The target was a Bacteroidota protein of the glyoxalase/bleomycin resistance protein/dioxygenase superfamily: MLQLNHLSLSVPDVAATKAVFEEFFGFTCKTIKGDNVIAVLRGEGNQCVVLTTQKQTEAYPKDFHFGFIVKTQSEVDDTYQKLAQAGFAGEAPRKIRDSYGFYFHIPGNILTEVSCPL

The starting design was a 93-residue minibinder: FDYKKAAKAILKSENRIAALREFQIDHIIHPDDGERPSALDAITMVKIFRKRGLHEEAKLLADLLLAYVEAFGSYQDEEGAYDEEDIERLLNQ

Modelled complex:
């Protein structure tokens, strides 16, 4: 069975983006080498996020995004509060179609979503 | 790709660590066509740095090659695909 479990992102500050994945999304950086030019982040299961230092300042398209699905509205609210306290606040969580969630930007100005099913 | 020219440029830089970082980004992580070193070229650069006593630079480049393989599965060139074991073997010869 094929699973989408690998994402590679080019960002201006690998260390800053890595910290967000580690602190808020449960990833662990196994790459202790590479001097933050590249970082390999491992999440639950075989989930993998690779961060590389961008060569140029070209942004992703504005609609590009990825998201994390959590189980409950309380988890969405808790995640929002933690991100807001760290300075990553976007609009507060709300109902969006069949989900409850919010959007924010991680370092690198990349749109990210945290939501739960309703 | 011309590893001798690349190594000389780094050796001559006023800030060799910054020059190495730019090299890593521009030639290994995000190379333009024809600007990417082969695995053997990159390892030769590591060995040039070791021979010149530039041990921090040698370690940073060697570590990036290993991080690249961890990230992408292998370092690929015209000779084939080099996995972690291949890179470690070549670095220790």
């Amino acid at each position: 069975m094929l699973q989408l479990n690998h994402l590679s992102l080019s960002v201006p500050d690998v260390a800053a983006t890595k910290a967000v994945f580690e602190e808020f999304f449960g990833f662990t950086c196994k790459t202790i080498k590479g001097d933050n030019v590249i970082a390999v982040l491992r999440g639950e299961g075989n989930q993998c996020v690779v961060l590389t230092t961008q060569k140029q300042t070209e942004a992703y398209p504005k609609d590009f995004h990825f998201g994390f699905i959590v189980k409950t509205q309380s988890e969405v609210d808790d995640t929002y509060q933690k991100l807001a306290q760290a300075g990553f606040a976007g609009e507060a969580p709300r109902k969006i179609r069949d989900s409850y969630g919010f959007y924010f930007h991680i370092p690198g100005n990349i749109l990210t979503e945290v939501s739960c099913p309703l | 790709f011309d590893y001798k020219k690349a190594a000389k440029a780094i050796l001559k830089s006023e800030n060799r660590i910054a020059a190495l970082r730019e090299f890593q980004i521009d030639h290994i992580i995000h190379p333009d066509d024809g600007e990417r070193p082969s695995a053997l070229d990159a390892i030769t650069m590591v060995k040039i740095f070791r021979k010149r006593g530039l041990h921090e630079e040698a370690k940073l480049l060697a570590d990036l090659l290993l991080a690249y393989v961890e990230a992408f599965g292998s370092y690929q060139d015209e000779e084939g695909a080099y996995d972690e074991e291949d890179i470690e073997r070549l670095l220790n010869q």

The site comprised target strand residues, including T31, K33, V37, I38, V40, R42, V50, T52 and T53, and the loop segments G34–N36 and Q54–K55. The binder met it with helix 2, the following loop and helix 4. All structures and outcomes here came from computational prediction, and nothing was measured in an experiment. Each mutant was compared with the parent sequence, meaning the best design up to that point.

The first mutant, I25→M, changed a residue on binder helix 2 that rested against target T53 and K55. It was predicted to impair binding. The complex could not be modelled with confidence, so the new contacts were unknown, but flexible methionine may have fitted less well than compact, branched isoleucine.

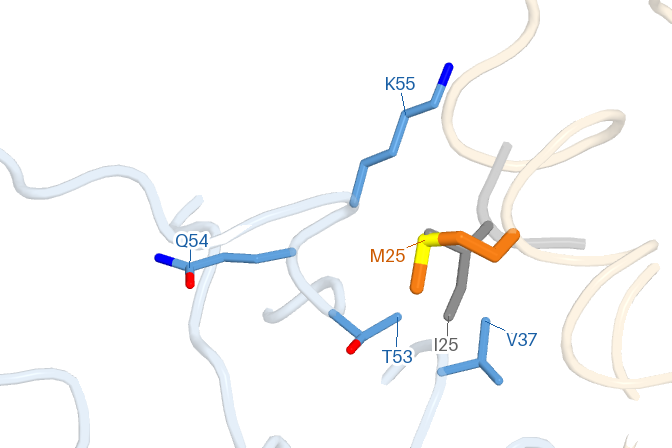
I25→M near target V37, T53, Q54 and K55, with the old side chain in gray, the new one in orange and target residues in blue. Only one of the repeated predictions is pictured each time, with dashes for its possible hydrogen bonds; the text goes by what most predictions agree on, which may be fewer bonds.

A71→N replaced a small helix 4 side chain that touched target V50. The predicted effect was strongly negative, and no reliable binding arrangement emerged. A larger, polar amide probably suited this nonpolar spot poorly.

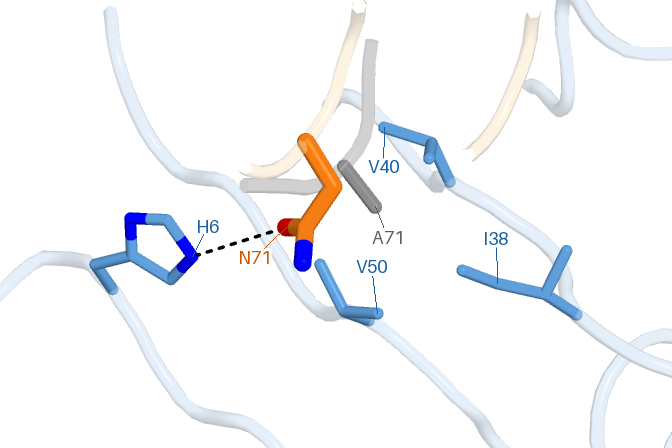
A71→N near target H6, I38, V40 and V50.

I25→F put an aromatic ring where the binder's isoleucine met target T53 and K55. This mutant came out far behind in the prediction. Its placement on the target was uncertain, though the result suggested that hydrophobicity could not substitute for the right shape.

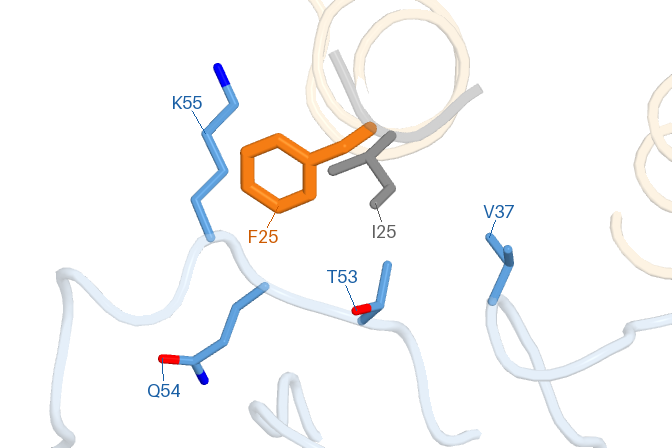
I25→F near target V37, T53, Q54 and K55.

S38→E altered a binder loop residue that made no consistent contact with the target. It was predicted to improve binding and became the parent sequence. The glutamate made no lasting contact either, but binder Q24 gained a hydrogen bond to the target G34 backbone, binder I25 reached V37, and binder L60 reached G34. Binder R21 lost its salt bridge to target D35, and binder L66 left K33. Any benefit was presumably indirect, perhaps through the loop's conformation.

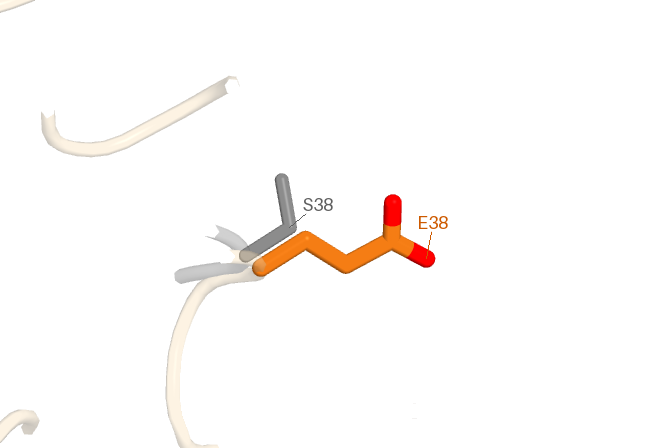
S38→E, with no target residue close enough to be drawn.

R21→Y replaced the helix 2 arginine that lay against target D35 and V37 and hydrogen-bonded to the D35 backbone. The mutant was a much poorer predicted binder. Tyrosine kept only the V37 contact, and the three contacts gained with S38→E disappeared. Arginine's reach and positively charged hydrogen-bonding tip probably suited this acidic loop better.

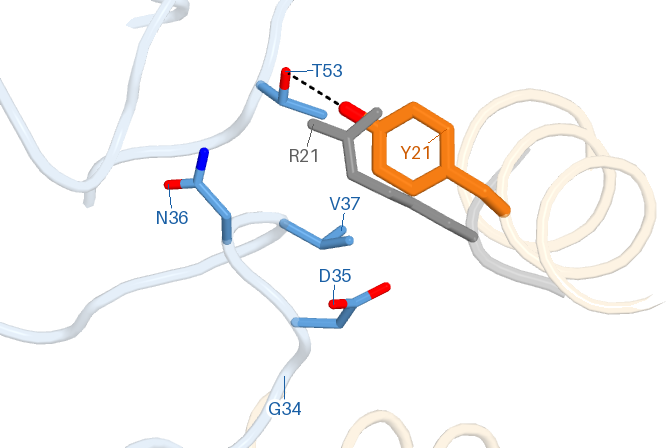
R21→Y near target G34, D35, N36, V37 and T53.

In the loop after helix 2, H30→V changed a histidine that touched target Q54 and K55, hydrogen-bonded to the T53 backbone, and bonded to K55 through its own backbone. It was predicted to be strongly deleterious. Valine still touched K55 but made neither hydrogen bond. Several other contacts lapsed, although binder R21 regained its salt bridge. A short, nonpolar side chain seemed unable to anchor this loop.

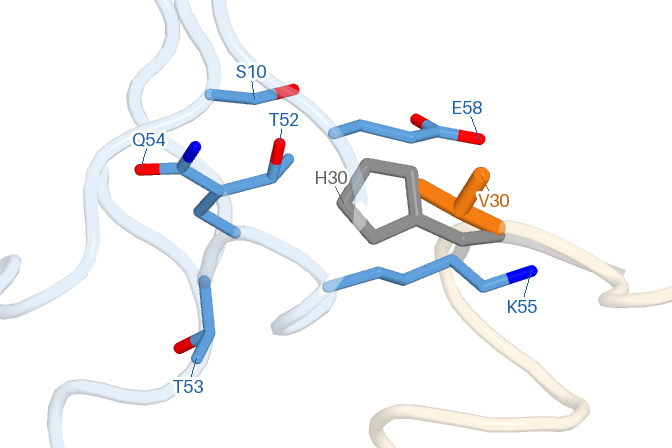
H30→V near target S10, T52, T53, Q54, K55 and E58.

E70→D shortened a helix 4 residue that touched target V40 and formed a salt bridge with R42. It came out behind in the prediction. Aspartate retained both interactions, while binder Q24 lost its hydrogen bond. The local contacts did not explain the result, though aspartate's shorter reach and weaker helix preference may have mattered.

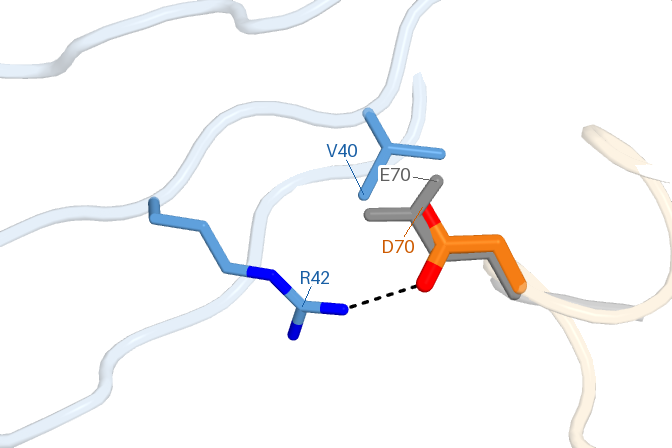
E70→D near target V40 and R42.

H30→N offered a small amide in place of the binder ring that engaged target T53, Q54 and K55. The predicted effect was negative. Asparagine preserved the bond to the T53 backbone and still touched K55, but lost the Q54 contact and the hydrogen bond to K55. Binder I25 also left K55, and the Q24 bond lapsed. The T53 bond alone apparently could not reproduce histidine's fit.

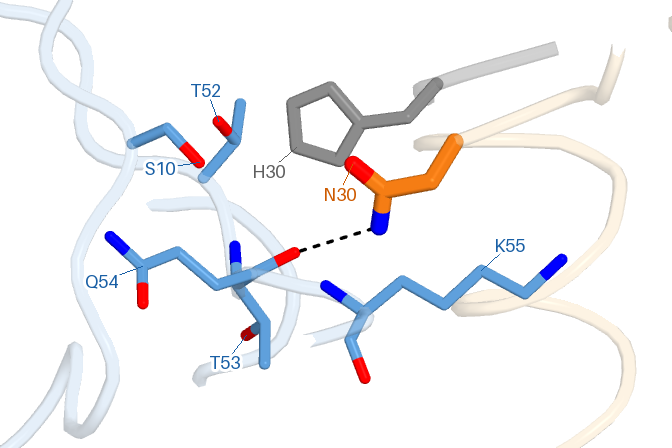
H30→N near target S10, T52, T53, Q54 and K55.

H30→Q placed a longer amide against the same target T53–K55 segment. This mutant was a poorer predicted binder. Glutamine touched only Q54 and made neither hydrogen bond. Together, the three replacements suggested that both histidine's ring shape and its polarity mattered.

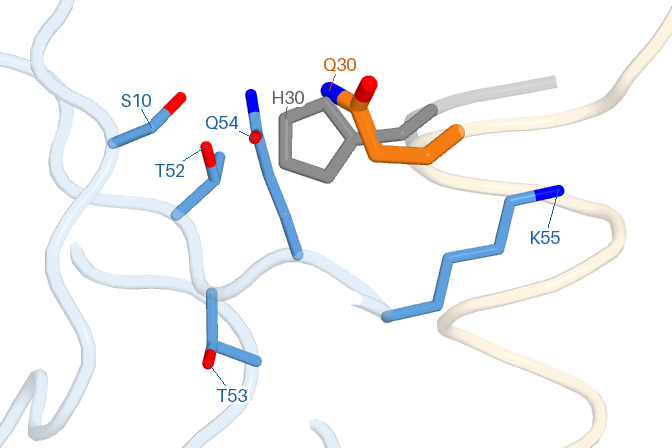
H30→Q near target S10, T52, T53, Q54 and K55.

D26→N removed the charge from a helix 2 residue lying against target K55. It was predicted to be neutral and was not kept. Asparagine maintained the contact, and binder Q24 still touched target G34 without hydrogen-bonding to it. Neither that bond nor the charge at binder position 26 appeared essential.

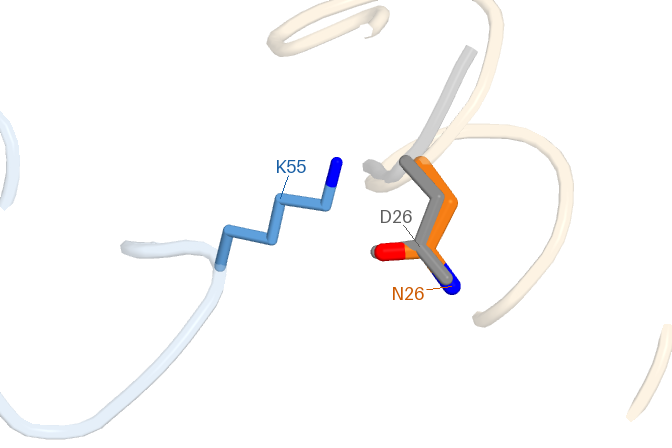
D26→N near target K55.

L60→F enlarged a helix 4 residue that contacted target G34 and D35. It came out ahead in the prediction and joined S38→E in the parent sequence. Phenylalanine touched the same two residues, while binder R21 gained a hydrogen bond to the G34 backbone and recovered its D35 salt bridge. The flat ring may have covered the exposed glycine backbone better and helped seat R21. That apparently outweighed the loss of the Q24 bond and of the binder H30 and L64 contacts with target Q54 and V37, as well as binder K59 approaching the like-charged target K33.

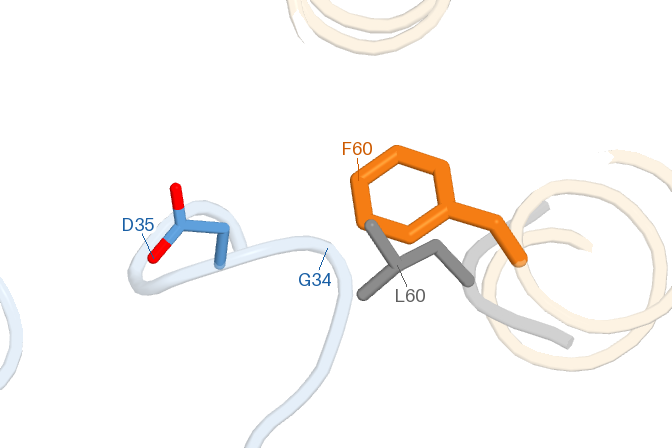
L60→F near target G34 and D35.

E88→K reversed a charge on binder helix 5, at a position with no stable target contact. Predicted binding was essentially unchanged, so the parent sequence stayed. Lysine also lay clear of the target, which probably explained the tolerance. A new hydrogen bond from binder H30 to target T52 brought no evident advantage.

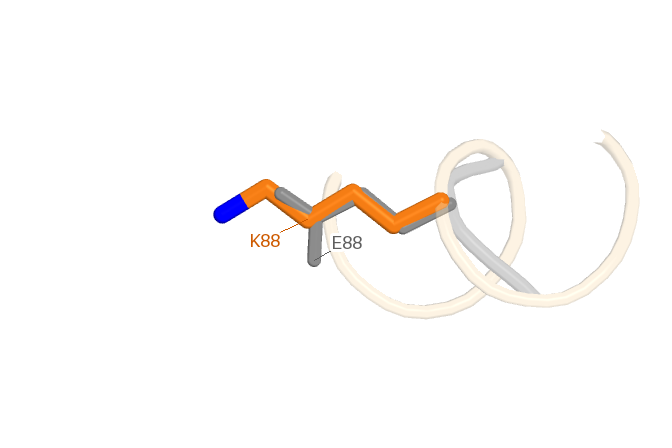
E88→K, with no target residue close enough to be drawn.

S13→A removed a hydroxyl from a binder loop residue outside the interface. The predicted effect was negligible, and the substitution was not adopted. Alanine formed no persistent target contact, and the hydroxyl seemed dispensable.

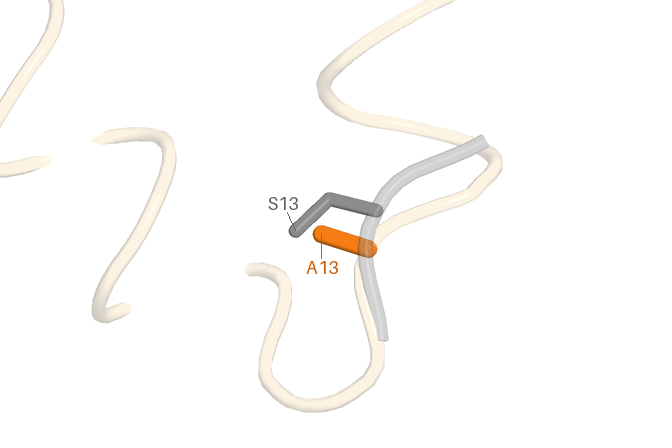
S13→A, with no target residue close enough to be drawn.

D26→E lengthened the binder's acidic side chain beside target K55. The mutant came out level in the prediction and was not retained. Glutamate kept the contact and added a salt bridge to K55. That pairing may have been worth little because binder D32 already paired with the same lysine.

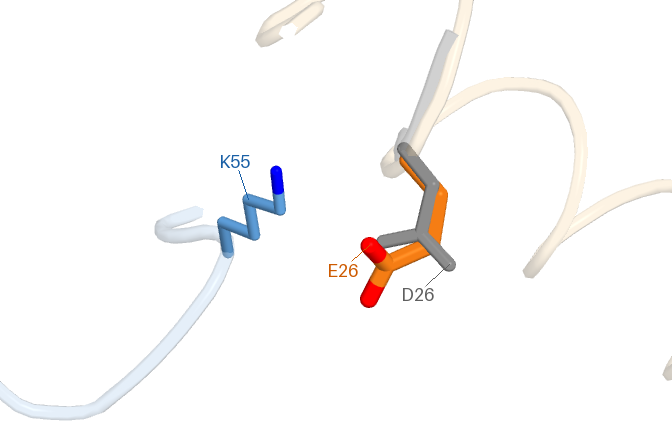
D26→E near target K55.

I25→T introduced a smaller, polar side chain where binder isoleucine now touched target V37, T53 and K55. It was predicted to impair binding severely. Threonine held T53 and K55 but lost V37, which binder L64 picked up. Binder R21 lost its G34 bond, its D35 packing and its salt bridge, and bonded to the target N36 backbone instead. Since threonine shares isoleucine's branching, the position probably needed nonpolar bulk as well as shape.

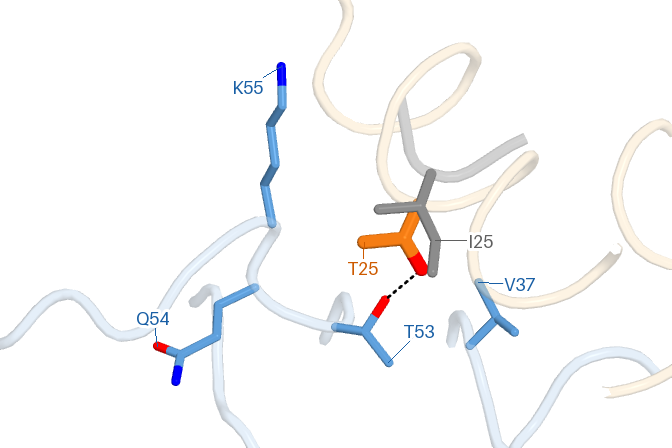
I25→T near target V37, T53, Q54 and K55.

E70→Q neutralized the binder glutamate, which in this parent sequence hydrogen-bonded to target T31 and touched V40. The substitution was predicted to be deleterious. Glutamine kept the T31 bond but lost V40, while binder H30 and L64 gained contacts with target Q54 and I38. Taken with the aspartate result, this suggested that both length and charge counted near target K30 and R42.

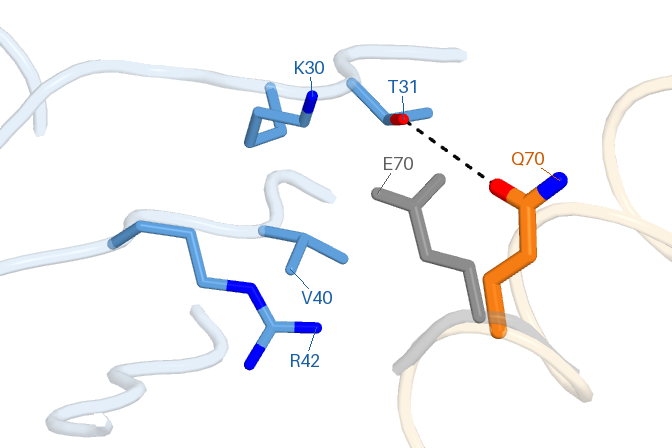
E70→Q near target K30, T31, V40 and R42.

E70→P placed proline in binder helix 4, at the residue contacting target T31 and V40. The predicted effect was sharply negative. No dependable model of the complex was obtained, but proline lacks both the carboxylate and a backbone NH, and it may have distorted the helix.

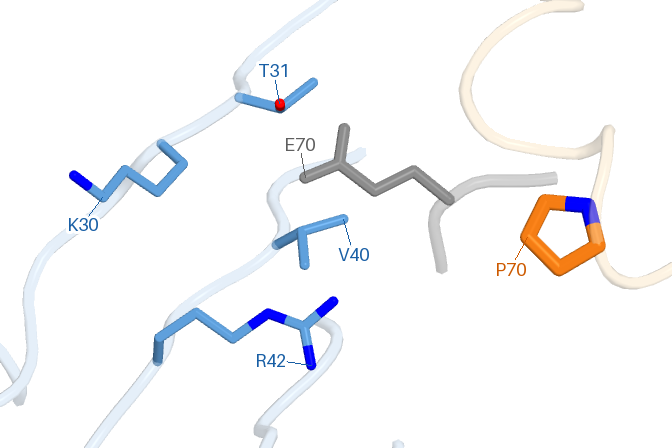
E70→P laid onto the parent sequence's pose, near target K30, T31, V40 and R42.

G34→D changed the binder's own G34, a loop residue with no regular target contact. It was predicted to be neutral and was not carried forward. Aspartate also stayed off the target, and the loop seemingly accommodated it.

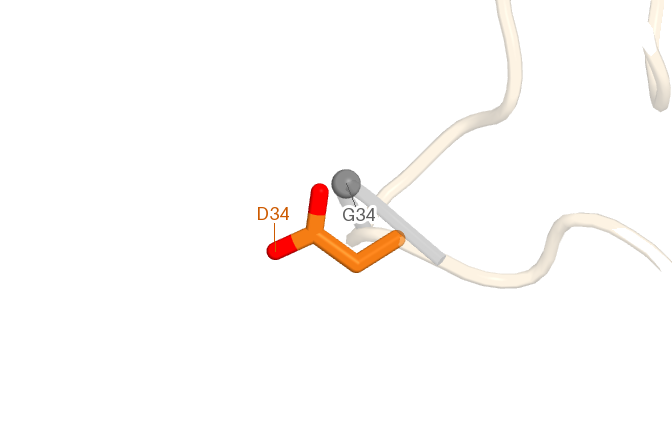
Binder G34→D, with no target residue close enough to be drawn.

The best design overall was S38→E + L60→F, a far better predicted binder than the start, with a confidently modelled interface: FDYKKAAKAILKSENRIAALREFQIDHIIHPDDGERPEALDAITMVKIFRKRGLHEEAKFLADLLLAYVEAFGSYQDEEGAYDEEDIERLLNQ

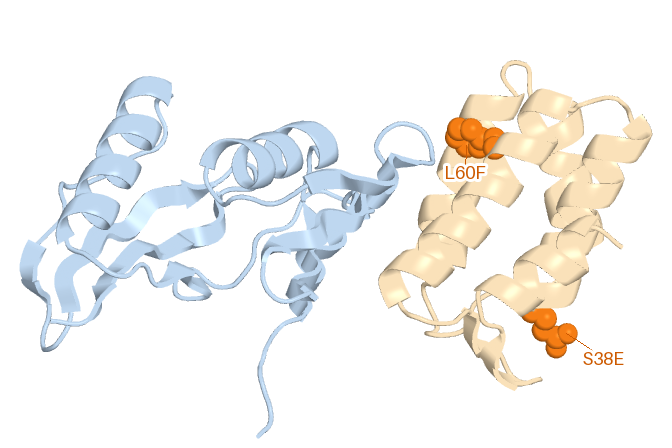
The whole final complex, with the target in pale blue, the binder in pale orange and the side chains that differ from the start as orange spheres.

For this target, the predictions favored arginine at binder position 21 and phenylalanine at 60 to engage the target G34–D35 loop, isoleucine at 25 against V37, T53 and K55, and histidine at 30 along T53–K55. On helix 4, they favored glutamate at 70 by target T31 and V40, and a small nonpolar residue at 71 against V50, although only asparagine was tried against alanine there. Glutamate at binder position 38 was favored without a direct contact. The salt bridges from binder D32 and D63 to target K55 and K33 were present but untested, and the substitutions at binder positions 13, 26, 34 and 88 made little predicted difference.

The predictions argued against tyrosine at binder position 21, reshaping or adding polarity to 25, valine or amides at 30, a polar amide at 71, and shortening, neutralizing or inserting proline at 70. They favored a close fit at these positions, whereas an extra salt bridge or hydrogen bond did not by itself improve predicted binding.